User: The target is the Activator of Hsp90 ATPase homologue 1/2-like C-terminal domain-containing protein from Kiloniella.

Target sequence: MEQAEFTLVIERVFDAPREQVWKAWTDRDIRMQWLSPKDFSVRQDDGRICAGHEYKACMISSAGKESRYAGEYREVKEPEKLVFTHTWQNDTCGVPYIETLCTVLLEETVDGKTKMIFTQAGLRSADARRSHNGGWSECFDKLQAVV

Starting nanobody, numbered sequentially along the chain: QVQLVESGGGLVQAGDSLRLSCAASGRTSSTSAMGWFRQALGKEREFVAVIRLGNGKTYYTDSVKGRFTISRDNAKNTVYLQMNSLKPEDTAVYYCARPEFLFKALYDRPSIYDYWGQGTQVTVSS

Modelled complex:
Amino acid sequence: MEQAEFTLVIERVFDAPREQVWKAWTDRDIRMQWLSPKDFSVRQDDGRICAGHEYKACMISSAGKESRYAGEYREVKEPEKLVFTHTWQNDTCGVPYIETLCTVLLEETVDGKTKMIFTQAGLRSADARRSHNGGWSECFDKLQAVV
Amino acid sequence: QVQLVESGGGLVQAGDSLRLSCAASGRTSSTSAMGWFRQALGKEREFVAVIRLGNGKTYYTDSVKGRFTISRDNAKNTVYLQMNSLKPEDTAVYYCARPEFLFKALYDRPSIYDYWGQGTQVTVSS
């Protein structure tokens, strides 16, 4: 039986130039301020963003629970496209060890803002898509607050 | 590119006032910021103050609140640091700095600042 695949899509418009939103994704120190859901913090082993580079990260809840994930940057096209894999490394969101593919597309709007289309492909259930939608949406709320 | 030139440093006594200026040349954006860092001998560069050029919002490190005032003159592409009630511990080389984009959570981090002046020495004797 072929496995089910669910794709998460989130569109957001940020009140910032595309180059600023790009820097918020690609600069490690800036990314650590927003790349976790509400009431989580995040740390990452290395901040280098280039195709073929592997990364490891950990988000930490307010209660101190760690959720580890890792992946590989697959495409880095400044300032408009970032593609990376994402796999939970411990029991997080009920889907550990399932590799997904995340795509960030940034477009300039006519009024000088940034439209972002975020996609996460390869989720295995509607419940996983719903929970990841919530978590990513909280991250993007924080992204707006820092740009 | 942006060039930053500091001026106004010098030797003063504790309790004195001094005003630093930072003139910017090259392309500028009203959505950016200009700020001041300082580095005492043998220490890391530390944040002092920053002002957003578009709306004038300011941020200060705690040790200078109430004593230092950052201000702007956008027509002259110049930012000022008025330093009152100076203390010997304010002795440092003062650097003007400018990010291409100011990130709200990180305004006190040197790593977000893309352009730096050469520095001006402030020495406060007891």

Model: Every structure and outcome here is a computed prediction, with no measured affinity behind it.

User: The first mutant has leucine in place of Phe101, a CDR3 residue that rests against the target's Pro17, Glu19 and Gln20. True or false: it is predicted to bind less well than the starting template.

Model: True, predicted binding weakens, and no reliable placement on the target emerges. Leucine is still hydrophobic, so the flat ring may be what suits the proline and the start of the neighbouring helix.

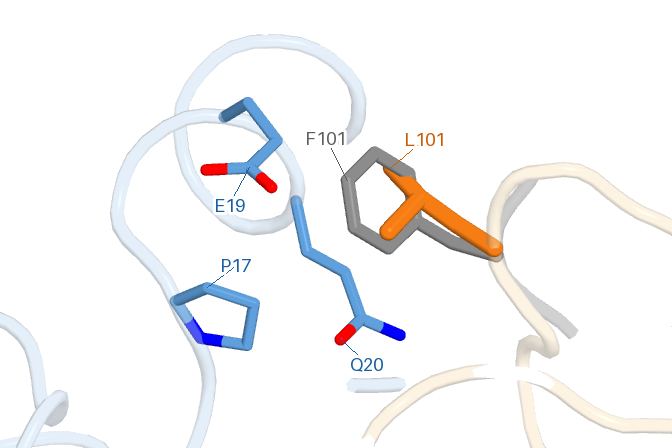
Leucine in place of Phe101, with the old side chain gray, the new one orange and the target's Pro17, Glu19 and Gln20 blue. Only one of the repeated predictions is pictured each time, with dashes for its possible hydrogen bonds; the text counts only contacts that most of the models share.

User: The binder's Phe103 sits among the target's Gln20, Lys23, Ala24, Ile30 and Val147. Does predicted binding survive methionine in its place intact?

Model: No, it weakens, and the binding position becomes uncertain. A flexible chain probably fills this largely nonpolar hollow less well than a rigid ring.

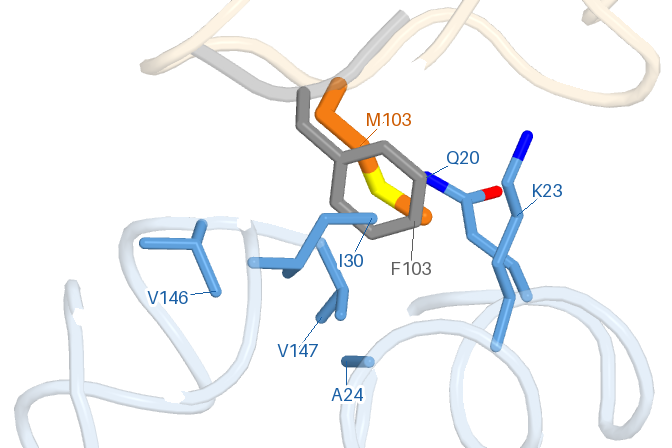
Methionine in place of Phe103, near the target's Gln20, Lys23, Ala24, Ile30 and Val147.

User: The binder's Lys104 makes a backbone-to-backbone hydrogen bond with the target's Val146. Is a mutant with isoleucine there worth synthesizing for tighter binding?

Model: No, it is predicted to bind worse, with no dependable pose. Although the bond uses only backbone atoms, a side chain branching so close to the backbone might disturb it.

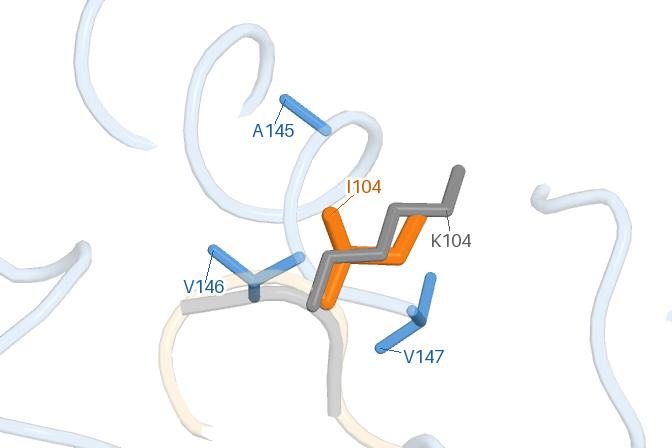
Isoleucine in place of Lys104, beside the target's Ala145, Val146 and Val147.

User: Take arginine in place of Lys104, with its bond to the target's Val146, and valine in place of Ala105, which touches the target's Gln33 and Val146. True or false: predicted binding falls below the template's.

Model: False; it is predicted to be far better, and this mutant becomes the template. Arg104 keeps the backbone bond, lies against Val146 and hydrogen-bonds to the backbone of the target's Val147. Val105 keeps alanine's partners, and the binder's Leu106 now reaches the target's Asp29. Arginine's reach and valine's extra bulk could both help, but their shares can't be separated here.

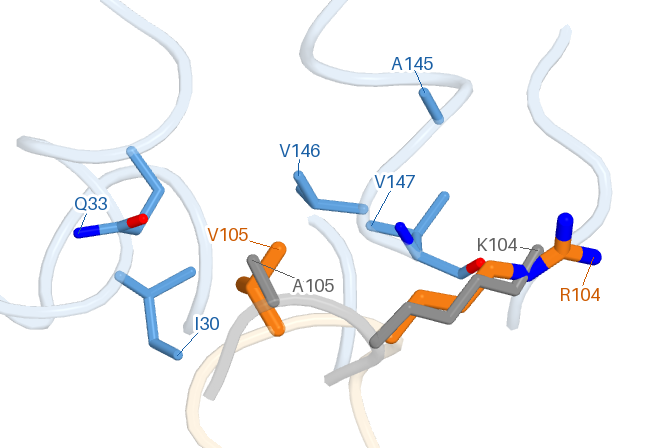
Arginine in place of Lys104 and valine in place of Ala105, near the target's Gln33, Val146 and Val147.

User: Does predicted binding survive threonine in place of Phe103 together with methionine in place of Arg104? The ring occupies the hollow by the target's Ile30, and the arginine holds its Val146 and Val147.

Model: No, it weakens sharply, and no convincing complex forms. Threonine is probably too small for the hollow, and methionine lacks arginine's side-chain hydrogen-bond donors. Either could be responsible.

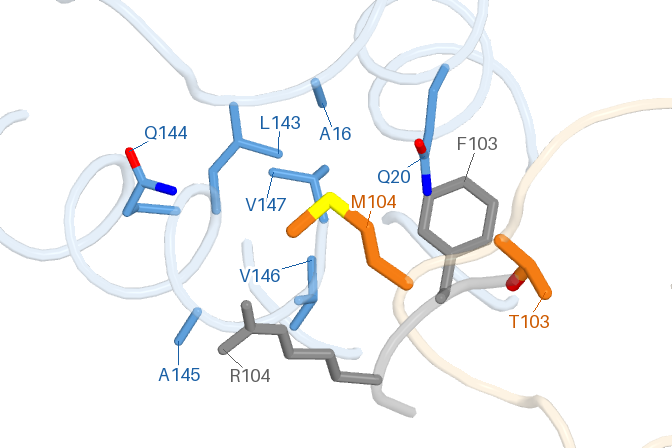
Threonine in place of Phe103 and methionine in place of Arg104, overlaid on the template's pose near the target's Gln20, Val146 and Val147.

User: The backbone of the binder's Leu102 hydrogen-bonds to the target's Gln20, while Val105 meets the target's Gln33 and Val146. Is phenylalanine in place of Leu102, plus alanine in place of Val105, worth synthesizing?

Model: No, it is expected to bind far worse. Phe102 only grazes Gln20, Ala105 keeps just Gln33, and the binder's Arg104 loses its hold on the target's Val146 and Val147. Valine may brace that end of the loop, though the new ring could also unsettle it.

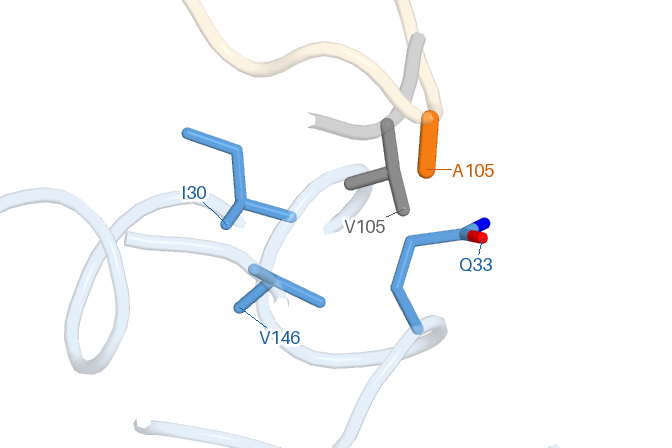
Alanine in place of Val105, near the target's Ile30, Gln33 and Val146.

User: Consider serine in place of Phe103, the ring in the hollow, and glutamate in place of Arg109, which just brushes the target's Asp29. True or false: predicted binding drops.

Model: True, it drops a long way, leaving no trustworthy pose. Serine would leave the hollow mostly empty, and glutamate brings negative charge near Asp29, so both are suspects.

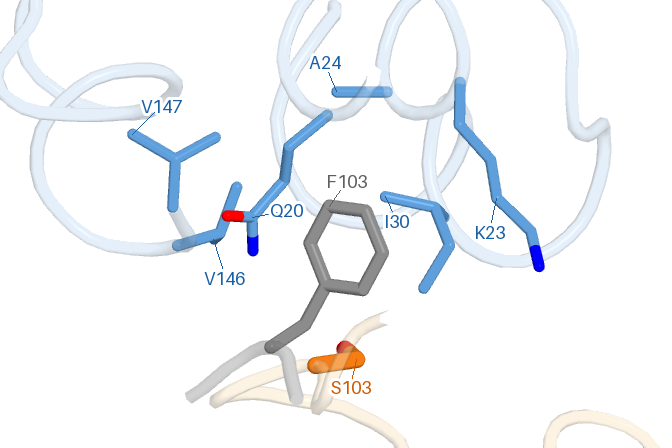
Serine in place of Phe103, overlaid on the template's pose among the target's Gln20, Lys23, Ala24, Ile30 and Val147.

User: Does predicted binding survive tyrosine in place of Phe103, between the target's Gln20, Lys23, Ala24, Ile30 and Val147?

Model: Yes, it comes out about the same, and the template keeps phenylalanine. Tyr103 still contacts Gln20, Ile30 and Val147, and trades contact with Lys23 and Ala24 for a hydrogen bond to the Gln20 backbone. The aromatic ring seems to be what counts.

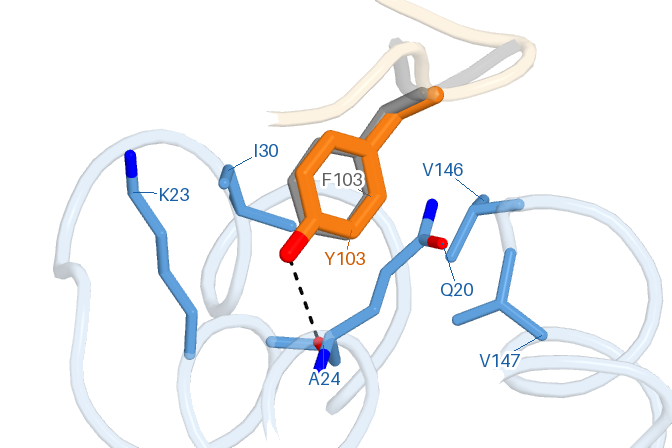
Tyrosine in place of Phe103, among the target's Gln20, Lys23, Ala24, Ile30 and Val147.

User: The binder's Lys57, in CDR2, has no lasting target contact, while Val105 touches the target's Gln33 and Val146. Is asparagine in place of Lys57, with alanine in place of Val105, worth making?

Model: No, predicted binding is much worse. Asn57 also stays off the target. Ala105 and the binder's Arg104 both stop packing against Val146, and the binder's Leu102 loses its bond to the target's Gln20. Two poor mutants now share this alanine, which suggests valine matters, although neither isolates it.

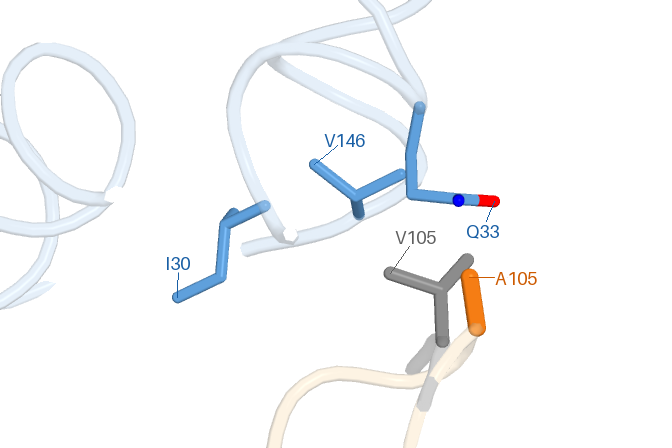
Alanine in place of Val105, beside the target's Ile30, Gln33 and Val146.

User: The binder's Leu106 lies against the target's Asp29, Ile30 and Gln33. True or false: with arginine in its place, predicted binding is poorer than the template's.

Model: False; it is predicted to bind better, and this is the new template. Arg106 itself has no consistent contact, but the binder's Arg109 settles against Asp29, and the backbone of its Ser111 bonds to the target's Lys23. The loop may sit better, or positive charge may suit this acidic patch; the contacts don't settle it.

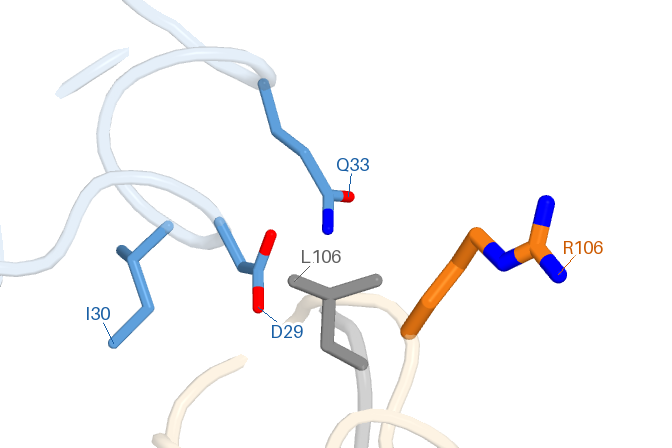
Arginine in place of Leu106, near the target's Asp29, Ile30 and Gln33.

User: Does predicted binding survive glutamine in place of Phe101 and valine in place of Phe103? One ring covers the target's Pro17, Glu19 and Gln20, and the other fills the hollow.

Model: No, it falls steeply, with no credible placement. Both rings are gone, consistent with the earlier losses when either alone gives way to a nonaromatic residue.

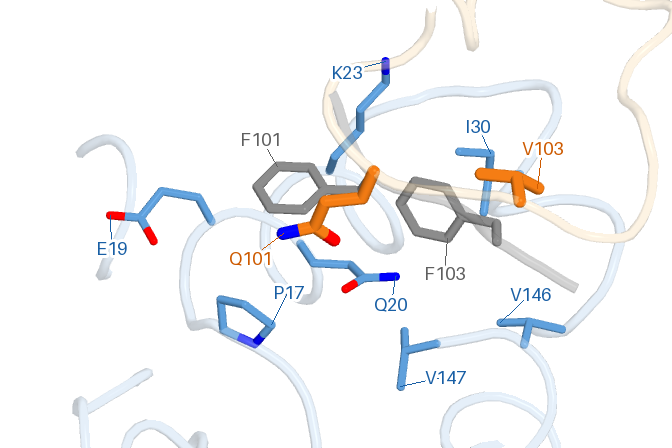
Glutamine in place of Phe101 and valine in place of Phe103, overlaid on the template's pose near the target's Pro17, Gln20, Lys23 and Ile30.

User: The binder's Ile112 touches the target's Ile30 and bonds through its backbone to the target's Lys23. Is tyrosine in its place worth synthesizing, along with asparagine in place of the noncontacting Lys57?

Model: No, it is expected to bind far worse, and its pose is unresolved. Tyrosine may be too bulky beside Ile30, but a contribution from Asn57 can't be excluded.

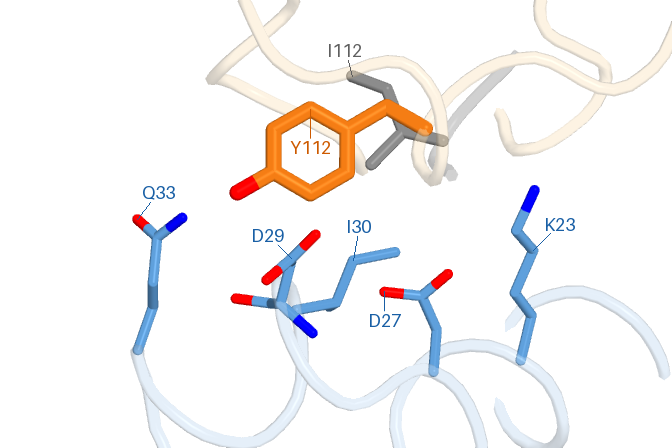
Tyrosine in place of Ile112, overlaid on the template's pose near the target's Lys23, Asp29 and Ile30.

User: The binder's Arg109 now leans on the target's Asp29 and forms a salt bridge with it, while Tyr113 skims the target's Lys23. True or false: tyrosine in place of Arg109 and phenylalanine in place of Tyr113 lower predicted binding.

Model: False; the prediction improves, and both changes enter the template. Tyr109 rests on Asp29 without the salt bridge, and Phe113 makes no regular contact. An exposed salt bridge may be worth less than a ring's broad surface, though Phe113 could also help shape the loop.

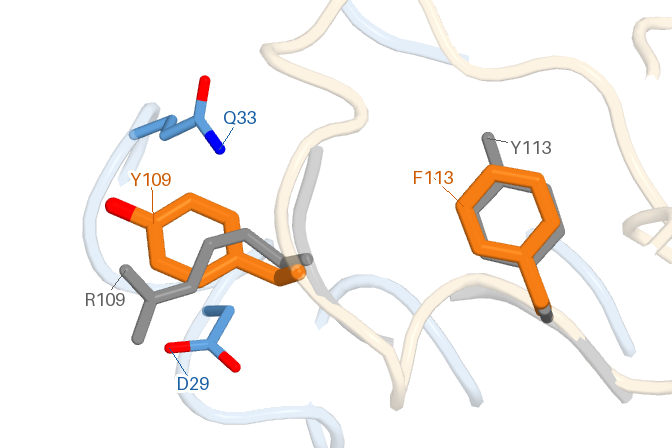
Tyrosine in place of Arg109 and phenylalanine in place of Tyr113, with the target's Asp29 and Gln33.

User: In this template, Arg106 has a backbone hydrogen bond to the target's Gln33, and Ile112 contacts the target's Lys23 and Ile30. Does predicted binding survive leucine in place of Arg106 and tyrosine in place of Ile112?

Model: No, it weakens greatly, and the binder shifts. Leu106 has no stable contact, while Tyr112 keeps the Lys23 bond and spreads over the target's Asp29 and Ile30. The larger ring may push the loop out of position, but the leucine could share the blame.

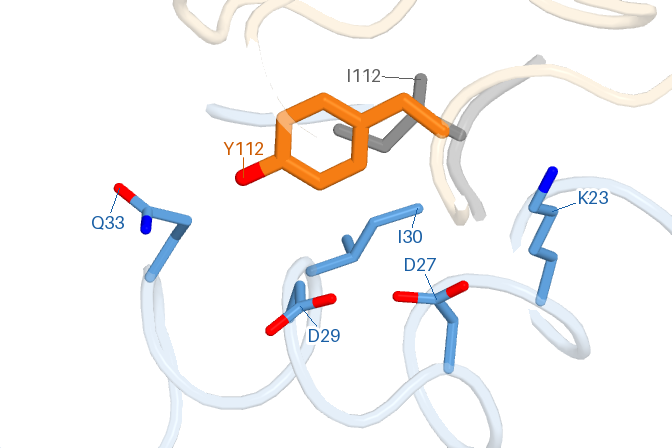
Tyrosine in place of Ile112, beside the target's Lys23, Asp29 and Ile30.

User: Is arginine in place of Tyr109, plus tyrosine in place of Ile112, worth making? The old residues touch the target's Asp29 and its Lys23 and Ile30, respectively.

Model: No, modelled binding is far worse, and the binder docks differently. Tyr112 hydrogen-bonds to the target's Asp91 and lies against it and Gly94, with Arg109 scarcely reaching Asp91. These new contacts probably reflect a lost fit at the original site.

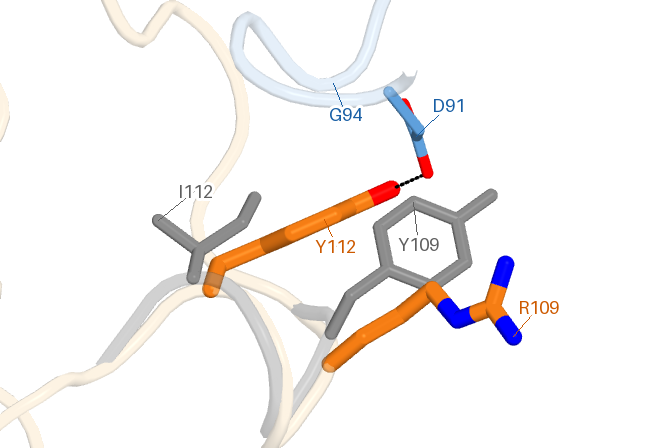
Arginine in place of Tyr109 and tyrosine in place of Ile112, with the template overlaid on the mutant's pose by the target's Asp91 and Gly94.

User: True or false: tyrosine in place of Ile112 alone, at the contact with the target's Lys23 and Ile30, lowers predicted binding.

Model: True, by a large margin, and no well-defined pose remains. This change is therefore damaging enough on its own, and could explain the other mutants carrying it. The space beside Ile30 apparently suits a more compact side chain.

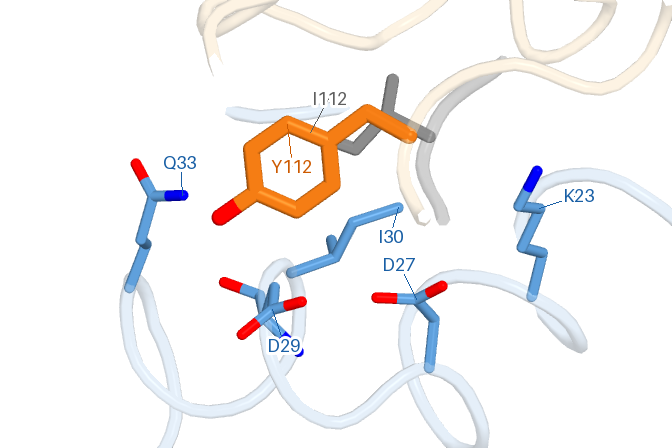
Tyrosine in place of Ile112, overlaid on the template's pose among the target's Lys23, Asp27, Asp29, Ile30 and Gln33.

User: Does predicted binding survive leucine in place of Arg106 and arginine in place of Tyr109, which contact the target's Gln33 and Asp29, respectively?

Model: No, it weakens a great deal. Leu106 regains the target's Asp29, Ile30 and Gln33, but Arg109 hardly meets Asp29. The binder's Ser111 loses its bonds to the target's Asp27 and Asp29, and its Ile112 loses the bond to the target's Lys23. Leucine's packing may come at the expense of this polar network, though the two changes act together here.

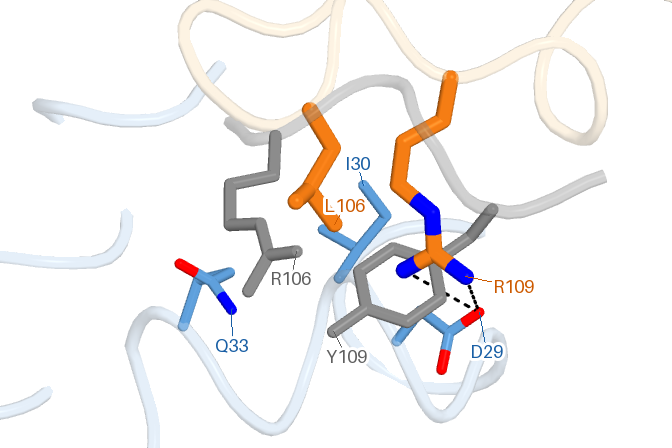
Leucine in place of Arg106 and arginine in place of Tyr109, near the target's Asp29, Ile30 and Gln33.

User: Which design is best overall, and what does this target want?

Model: The template carrying Arg104, Val105, Arg106, Tyr109 and Phe113 is predicted to bind far better than the start, with moderate confidence in its interface.

Its sequence is: QVQLVESGGGLVQAGDSLRLSCAASGRTSSTSAMGWFRQALGKEREFVAVIRLGNGKTYYTDSVKGRFTISRDNAKNTVYLQMNSLKPEDTAVYYCARPEFLFRVRYDYPSIFDYWGQGTQVTVSS

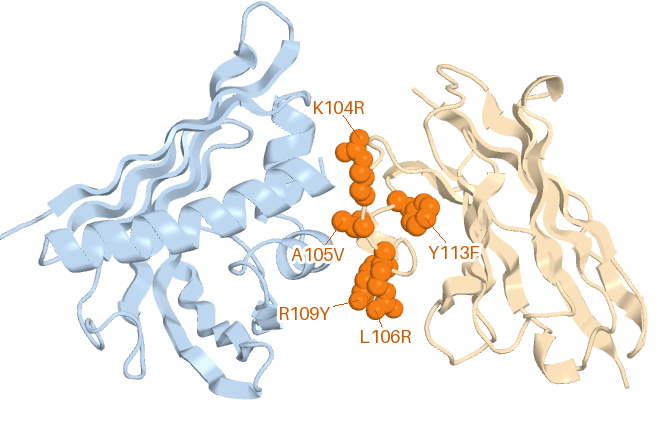
The final complex, with the target pale blue, the binder pale orange and the changed side chains as orange spheres.

CDR3 carries the interface. The predictions favor phenylalanine at binder position 101 over the target's Pro17, and phenylalanine or tyrosine at 103 in the hollow by the target's Ile30. They favor Arg104 with Val105 against the target's Val146 and Val147 end, arginine over leucine at 106, and Tyr109 beside the target's Asp29, tested together with Phe113. The binder's Ile112 suits the space by Ile30. The best model also keeps hydrogen bonds from the binder's Leu102 backbone to the target's Gln20 and from its Ser111 to the target's Lys23, Asp27 and Asp29, plus a salt bridge from its Asp114 to Lys23.

The predictions argue against nonaromatic residues at binder positions 101 and 103, isoleucine at 104, tyrosine at 112 and, less certainly, alanine at 105.